Researcher: The target is a DUF2188 domain-containing protein from Luteimonas.

Target sequence: MSGSILRLLRSGGGWQLLDGETPIFWFPERAKGLEIAQLMAEARALNHGEPVTVQAQTDDGELETLATPGVA

Starting minibinder: SRKVEAAIILSILEMMAAARTRRQARRAEAEVKAEIEANAKKLSKKELKKILDVFDFIFGNWPELMKPPPGVDLTPN

The predicted pose of the binder on its target:
């Protein structure tokens, strides 16, 4: 649909990346999860022109929205 | 070309996200390698390096990346 959301959530002693509601990747470190999430978002924006929101949990458990290139 | 770069990066990420077996992951790896080779002339050195870095990261870590999260069953019987 219009817009997709990639979320990186703390799970299982690591970080679970979700594409909407679907778990797709699990990472042992947050930095790796963020890198992949941002790359996926950037590629989708460039290839499809779809807006993509990247969110990641902070240490507090809050969701932080990250910048996504290619979509204003 | 940024669009070609994006298409290949999407192939890496989406095909690996959809792979549910080791056979599917190995097939995805081979297909991505072929796609990279087929499009190499359309890519700058910077674009190709980025693609290869992503490729190495994803396929080099695939078994760990496809680990099901606790409390979610990604491997139905």
């Amino acid at each position: 649909m219009s817009g997709s959301i990639l979320r990186l959530l703390r799970s299982g002693g690591g970080w679970q990346l979700l594409d909407g509601e679907t778990p797709i990747f699990w990472f042992p470190e947050r930095a790796k999860g963020l890198e992949i999430a941002q790359l996926m978002a950037e590629a989708r924006a460039l290839n499809h022109g779809e807006p993509v929101t990247v969110q990641a949990q902070t240490d507090d458990g809050e969701l932080e929205t990250l910048a996504t290139p290619g979509v204003a | 070309s940024r669009k070609v770069e994006a298409a290949i990066i999407l192939s890496i990420l989406e095909m690996m996200a959809a792979a549910r077996t080791r056979r599917q992951a190995r097939r995805a790896e081979a297909e991505v390698k072929a796609e990279i080779e087929a499009n190499a002339k359309k890519l700058s050195k910077k674009e190709l390096k980025k693609i290869l870095d992503v490729f190495d990261f994803i396929f080099g870590n695939w078994p760990e990346l496809m680990k099901p999260p606790p409390g979610v069953d990604l491997t139905p019987n």

Modeller: All structures and changes in binding here are predictions, not measurements.

Researcher: What does E to D at binder position 14 do?

Modeller: E14, in helix 1, forms a salt bridge with target R44. The substitution is predicted to be neutral, so the starting sequence remains the working design. The shorter aspartate hardly reaches R44, which suggests that a full salt bridge is dispensable.

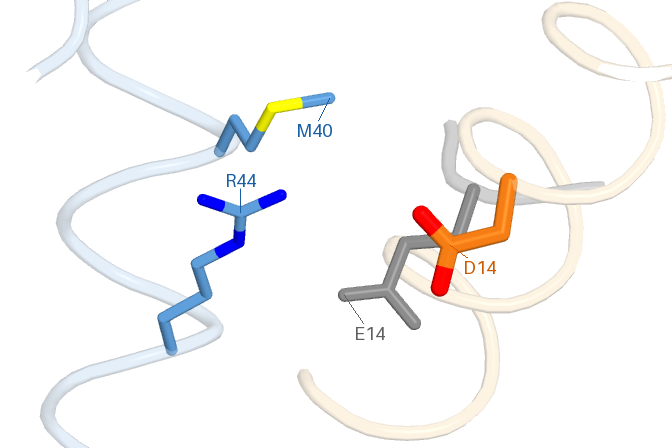
E to D at position 14 near target M40 and R44, with the old side chain gray, the new one orange and target residues blue. Dashes in these pictures mark polar contacts in a single prediction; the description keeps to bonds found in a majority of the models.

Researcher: And E to R at position 64 with L to N at position 65?

Modeller: In helix 3, E64 grazes target W26 and P28, while L65 rests on F25 and F27 and shares a backbone hydrogen bond with W26. Predicted binding is unchanged. R64 brushes W26, and N65 loses the aromatic packing but keeps the hydrogen bond, which needs no particular side chain.

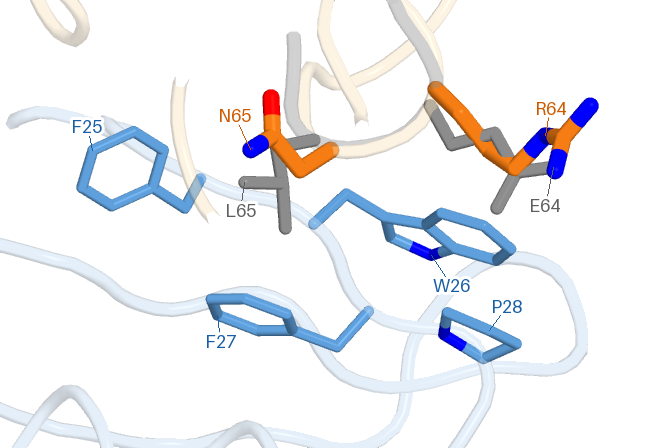
E to R at position 64 and L to N at position 65, with target F25, W26, F27 and P28.

Researcher: What about R to L at position 2 with K to M at position 67?

Modeller: R2 in helix 1 lies against target L46, and loop residue K67 against target W26. The mutant comes out level in the prediction. L2 only skims L46, and M67 skims target Q16 and W26, so the original contacts probably contribute little.

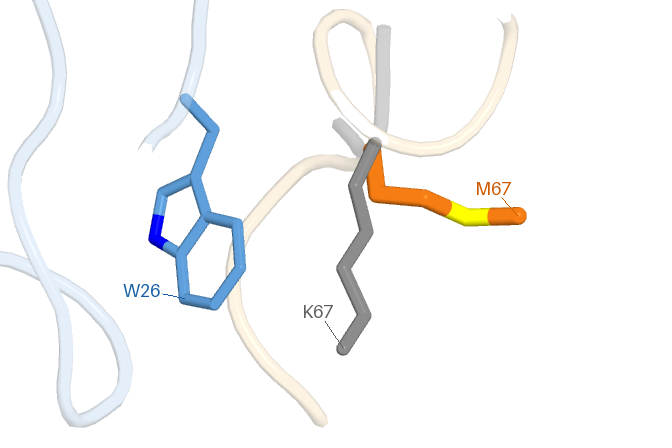
K to M at position 67 beside target W26.

Researcher: How does K to S at position 3 fare?

Modeller: K3, in helix 1, lightly touches target L46 and N47. The calculation finds no real difference. Serine has no lasting target contact, but there seems little to lose here.

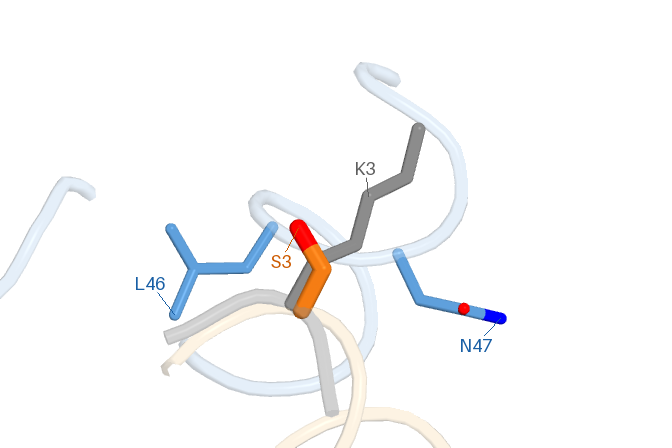
K to S at position 3 near target L46 and N47.

Researcher: And K to R at position 50?

Modeller: K50, in helix 3, just reaches target L39 and E42. The change is predicted to be neutral. Arginine forms a salt bridge with E42, and binder I9 gains packing against L39. The cost of shedding water from the charges may offset these gains.

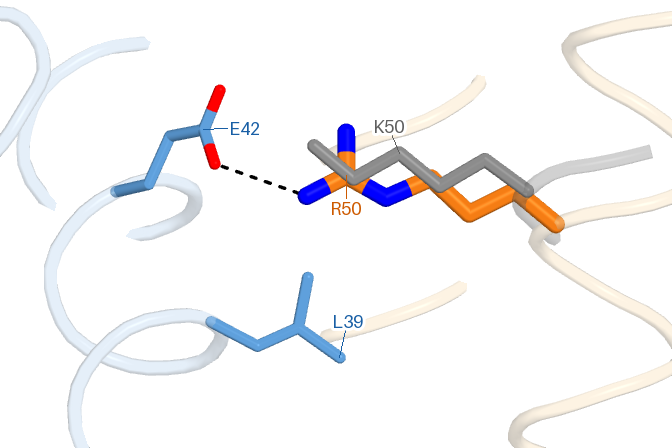
K to R at position 50 with target L39 and E42.

Researcher: What happens with E to R at position 29?

Modeller: E29, in helix 2, has no stable target contact. Predicted binding stays about the same. Arginine makes none either, so the charge reversal is probably too remote to matter.

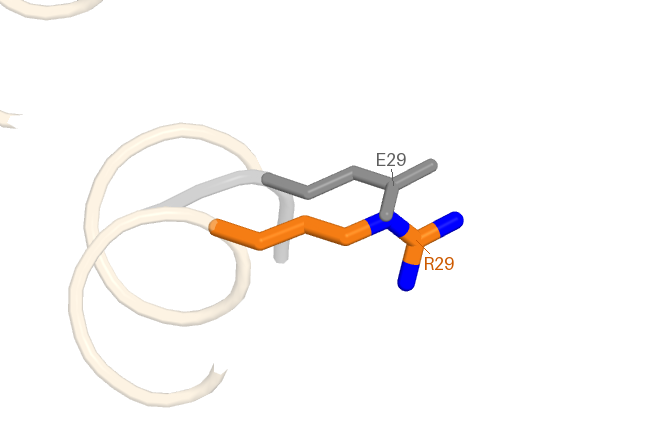
E to R at position 29, with no target residue close enough to draw.

Researcher: And R to I at position 2?

Modeller: R2 leans on target L46. The calculation favors neither version. Isoleucine keeps that contact, suggesting that a branched hydrocarbon can stand in for arginine's aliphatic stem.

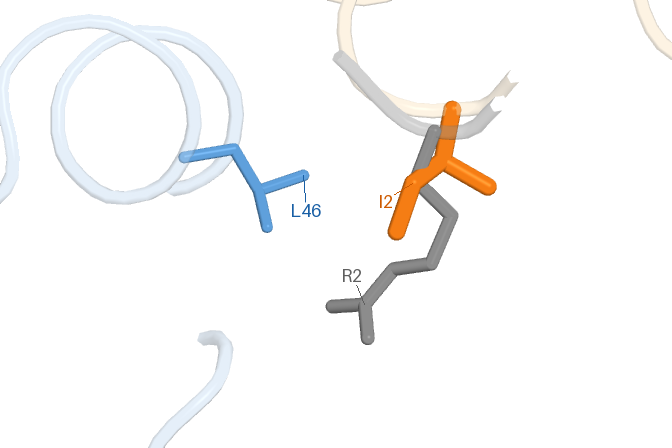
R to I at position 2 beside target L46.

Researcher: What of A to Q at position 6 with I to S at position 9?

Modeller: Both helix 1 residues sit against target A43, and A6 also meets L46 on the same target helix. This mutant comes out far behind in the prediction, with no reliable bound arrangement. Glutamine may crowd the helices while serine removes hydrophobic surface, but their effects cannot be separated.

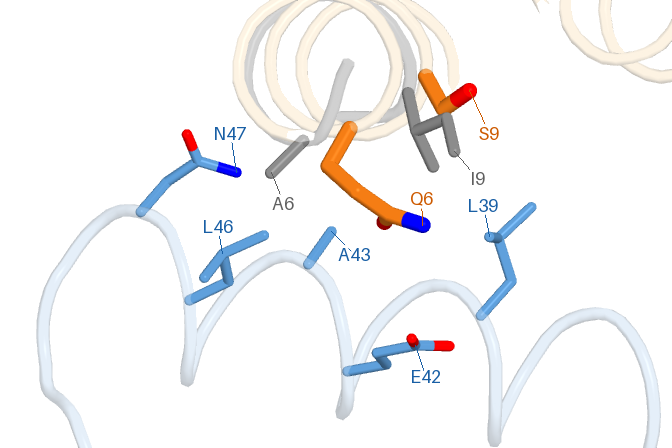
A to Q at position 6 and I to S at position 9, with target L39, E42, A43, L46 and N47.

Researcher: And L to R at position 13 with M to V at position 16?

Modeller: Further along helix 1, L13 contacts target M40, and M16 contacts target F25. The pair is predicted to be strongly deleterious, and the binder's placement becomes uncertain. Burying a charge near M40 could be costly, and valine suits helices poorly; either or both could be responsible.

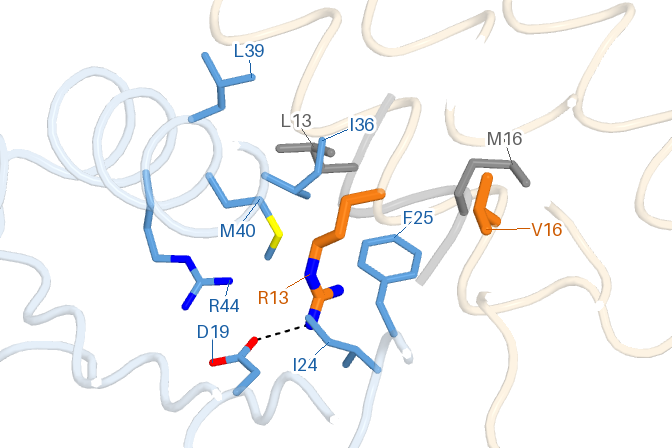
L to R at position 13 and M to V at position 16, with target residues including F25 and M40.

Researcher: What does E to K at position 37 do?

Modeller: E37, in helix 2, makes no persistent contact with the target. Predicted binding is unchanged. Lysine also stays clear, consistent with this helix lying outside the interface.

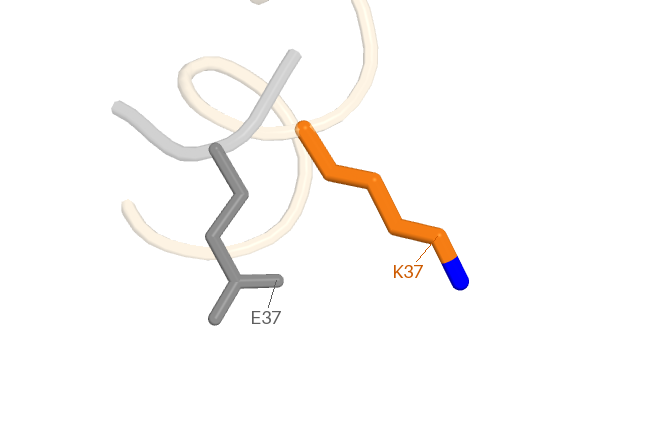
E to K at position 37, with no target residue near enough to show.

Researcher: How about L to M at position 65?

Modeller: L65 packs against target F25 and F27, its backbone hydrogen-bonded to W26. The substitution is predicted to be neutral. Methionine retains the bond and the F27 contact. As with asparagine, the backbone pairing may matter more than the side chain.

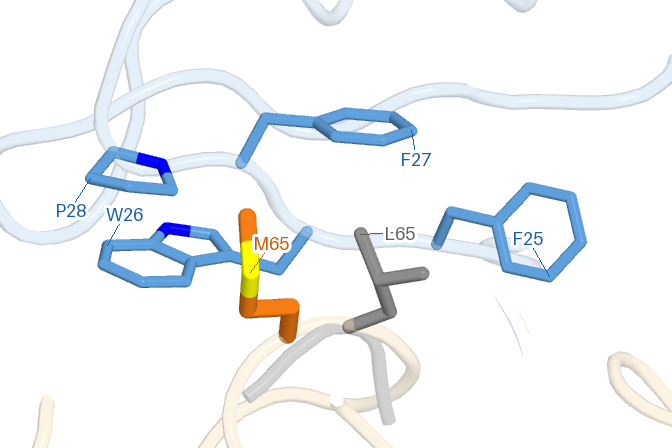
L to M at position 65 with target F25, W26, F27 and P28.

Researcher: And I to G at position 9?

Modeller: I9 rests against target A43. Predicted binding is greatly reduced, and no dependable pose emerges. Glycine removes the hydrophobic side chain and tends to loosen helices, and both effects may contribute. A change at position 9 alone is thus enough to disrupt the modelled complex.

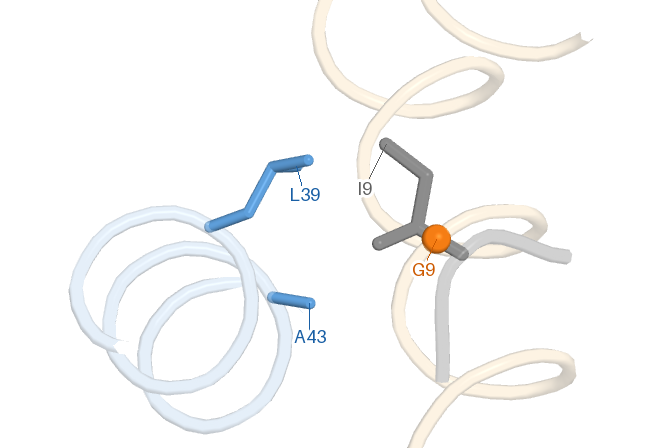
I to G at position 9 near target L39 and A43.

Researcher: What about V to T at position 54 with P to I at position 69?

Modeller: V54 in helix 3 grazes target L39, while loop residue P69 has no settled contact. The mutant comes out ahead in the prediction and becomes the working design. T54 still grazes L39, but I69 packs along target strand residues P23, I24 and F25. Binder P68 also replaces K67 against target W26. The added hydrophobic coverage is a plausible cause, although neither substitution is tested alone.

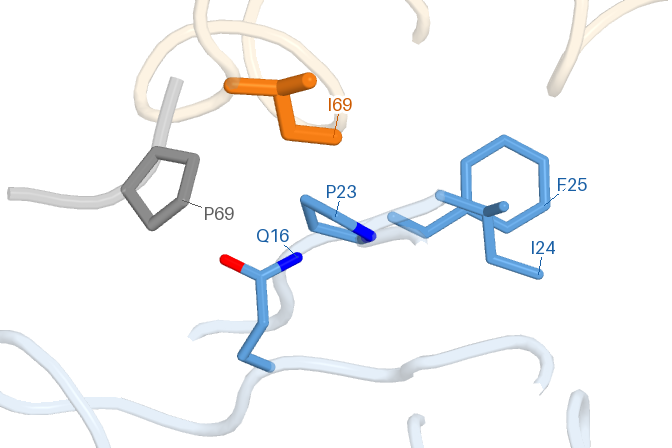
P to I at position 69 with target Q16, P23, I24 and F25, the old binder overlaid on the new pose.

Researcher: And M to A at position 16?

Modeller: M16 lies against target F25. The substitution is favored by the calculation and is carried forward. Alanine still meets F25, while binder L13 loses a contact with target L39. The contacts do not explain the gain; perhaps a small side chain that suits helices fits more easily against the ring.

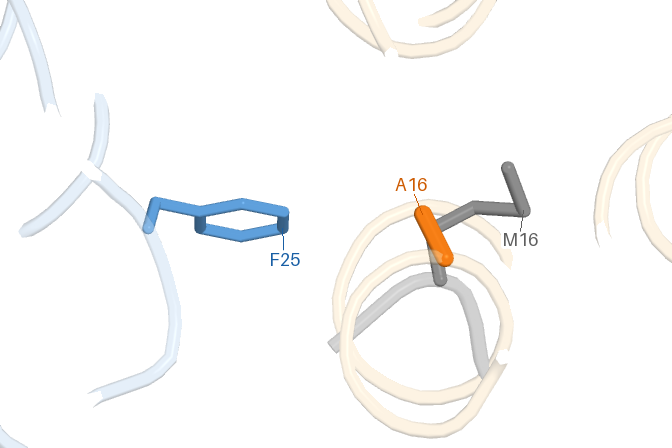
M to A at position 16 beside target F25.

Researcher: What happens with P to G at position 68?

Modeller: In the working design, P68 rests on target W26. Predicted binding is improved, so glycine is kept. G68 itself only brushes target Q16, but binder K67 regains W26 and hydrogen-bonds to the backbone of target G12, while binder P70 settles against target P23. Glycine's flexibility probably lets its loop neighbors fit better.

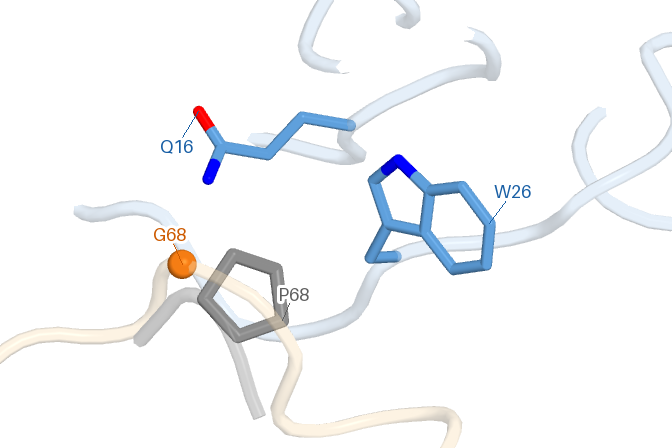
P to G at position 68 near target Q16 and W26.

Researcher: How about F to D at position 57 with G to T at position 68?

Modeller: F57, in helix 3, nestles among target F27, K32 and I36, and G68 skims target Q16. The calculation strongly disfavors this mutant and cannot place it with confidence. Aspartate would put a charge on a largely nonpolar patch, and threonine may restrict the loop, but the share of each is unknown.

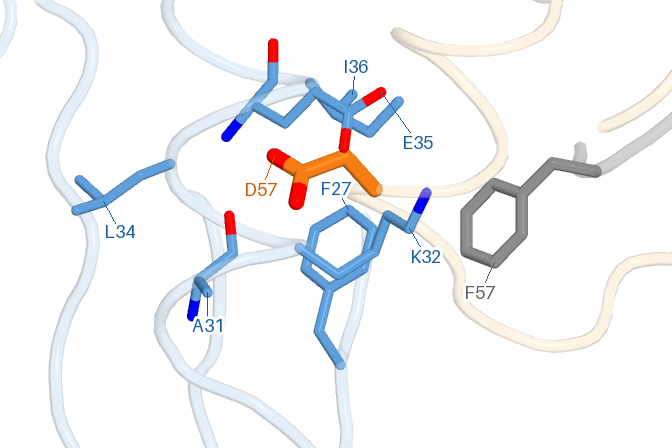
F to D at position 57, overlaid on the earlier design's pose, with target residues including F27, K32 and I36.

Researcher: And E to I at position 64?

Modeller: E64 makes only glancing contact with target W26. The mutant is level with the working design in the prediction and is not kept. Isoleucine does pack against W26, but perhaps this spot is too exposed for that to pay.

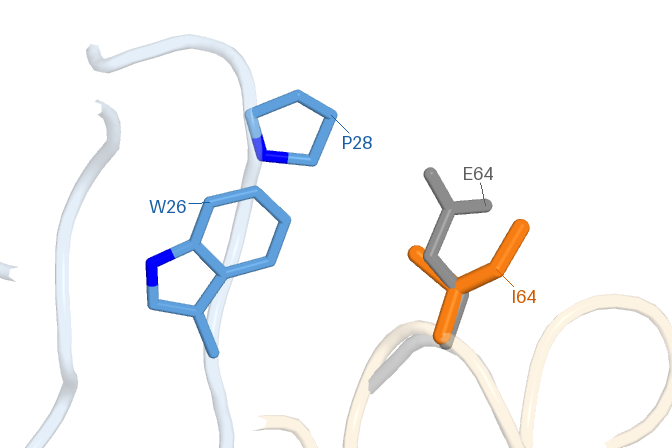
E to I at position 64 near target W26 and P28.

Researcher: What of A to L at position 6 with E to F at position 14?

Modeller: A6 sits against target A43 and L46, and E14 pairs with target R44. The combination is predicted to be deleterious. L6 touches target E42, A43 and L46, while F14 finds no steady partner. Binder I9 loses its packing with A43, K50 its salt bridge with E42, and I58 its packing with target F25. Leucine may wedge the helices apart, though the loss of charge at position 14 could also contribute.

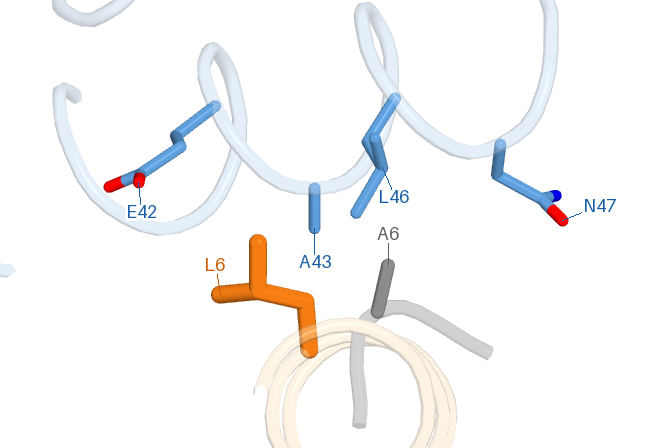
A to L at position 6 with target E42, A43, L46 and N47.

Researcher: Which design is best overall?

Modeller: It combines M to A at position 16, V to T at position 54, P to G at position 68 and P to I at position 69. It comes out far ahead of the start in the prediction, with a confidently modelled interface.

Final sequence: SRKVEAAIILSILEMAAAARTRRQARRAEAEVKAEIEANAKKLSKKELKKILDTFDFIFGNWPELMKGIPGVDLTPN

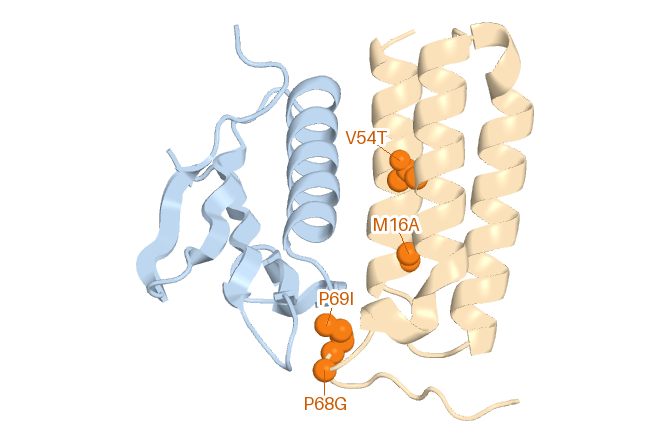
The final complex, with the target pale blue, the binder pale orange and side chains that differ from the start as orange spheres.

Researcher: What does this target want from a binder?

Modeller: The predictions favor a closely fitted nonpolar face. On binder helix 1, small A6 and larger hydrophobic I9, L10 and L13 cover the target helix from L39 to N47, while small A16 and A17 meet target F25. From helix 3, aromatic F57 covers target F27, K32 and I36, I58 and M66 contact F25, and the backbone at position 65 pairs with target W26. In the loop, they favor flexible G68 and, tested only alongside T54, hydrophobic I69 against the target strand.

Binder E14 and K50 form salt bridges with target R44 and E42, but substitutions that keep those charges leave predicted binding unchanged, as do the charge reversals on helix 2. The predictions argue against stripping the side chain from position 9. With less certainty, because the substitutions come in pairs, they also disfavor bulk at position 6 and charge at positions 13 and 57.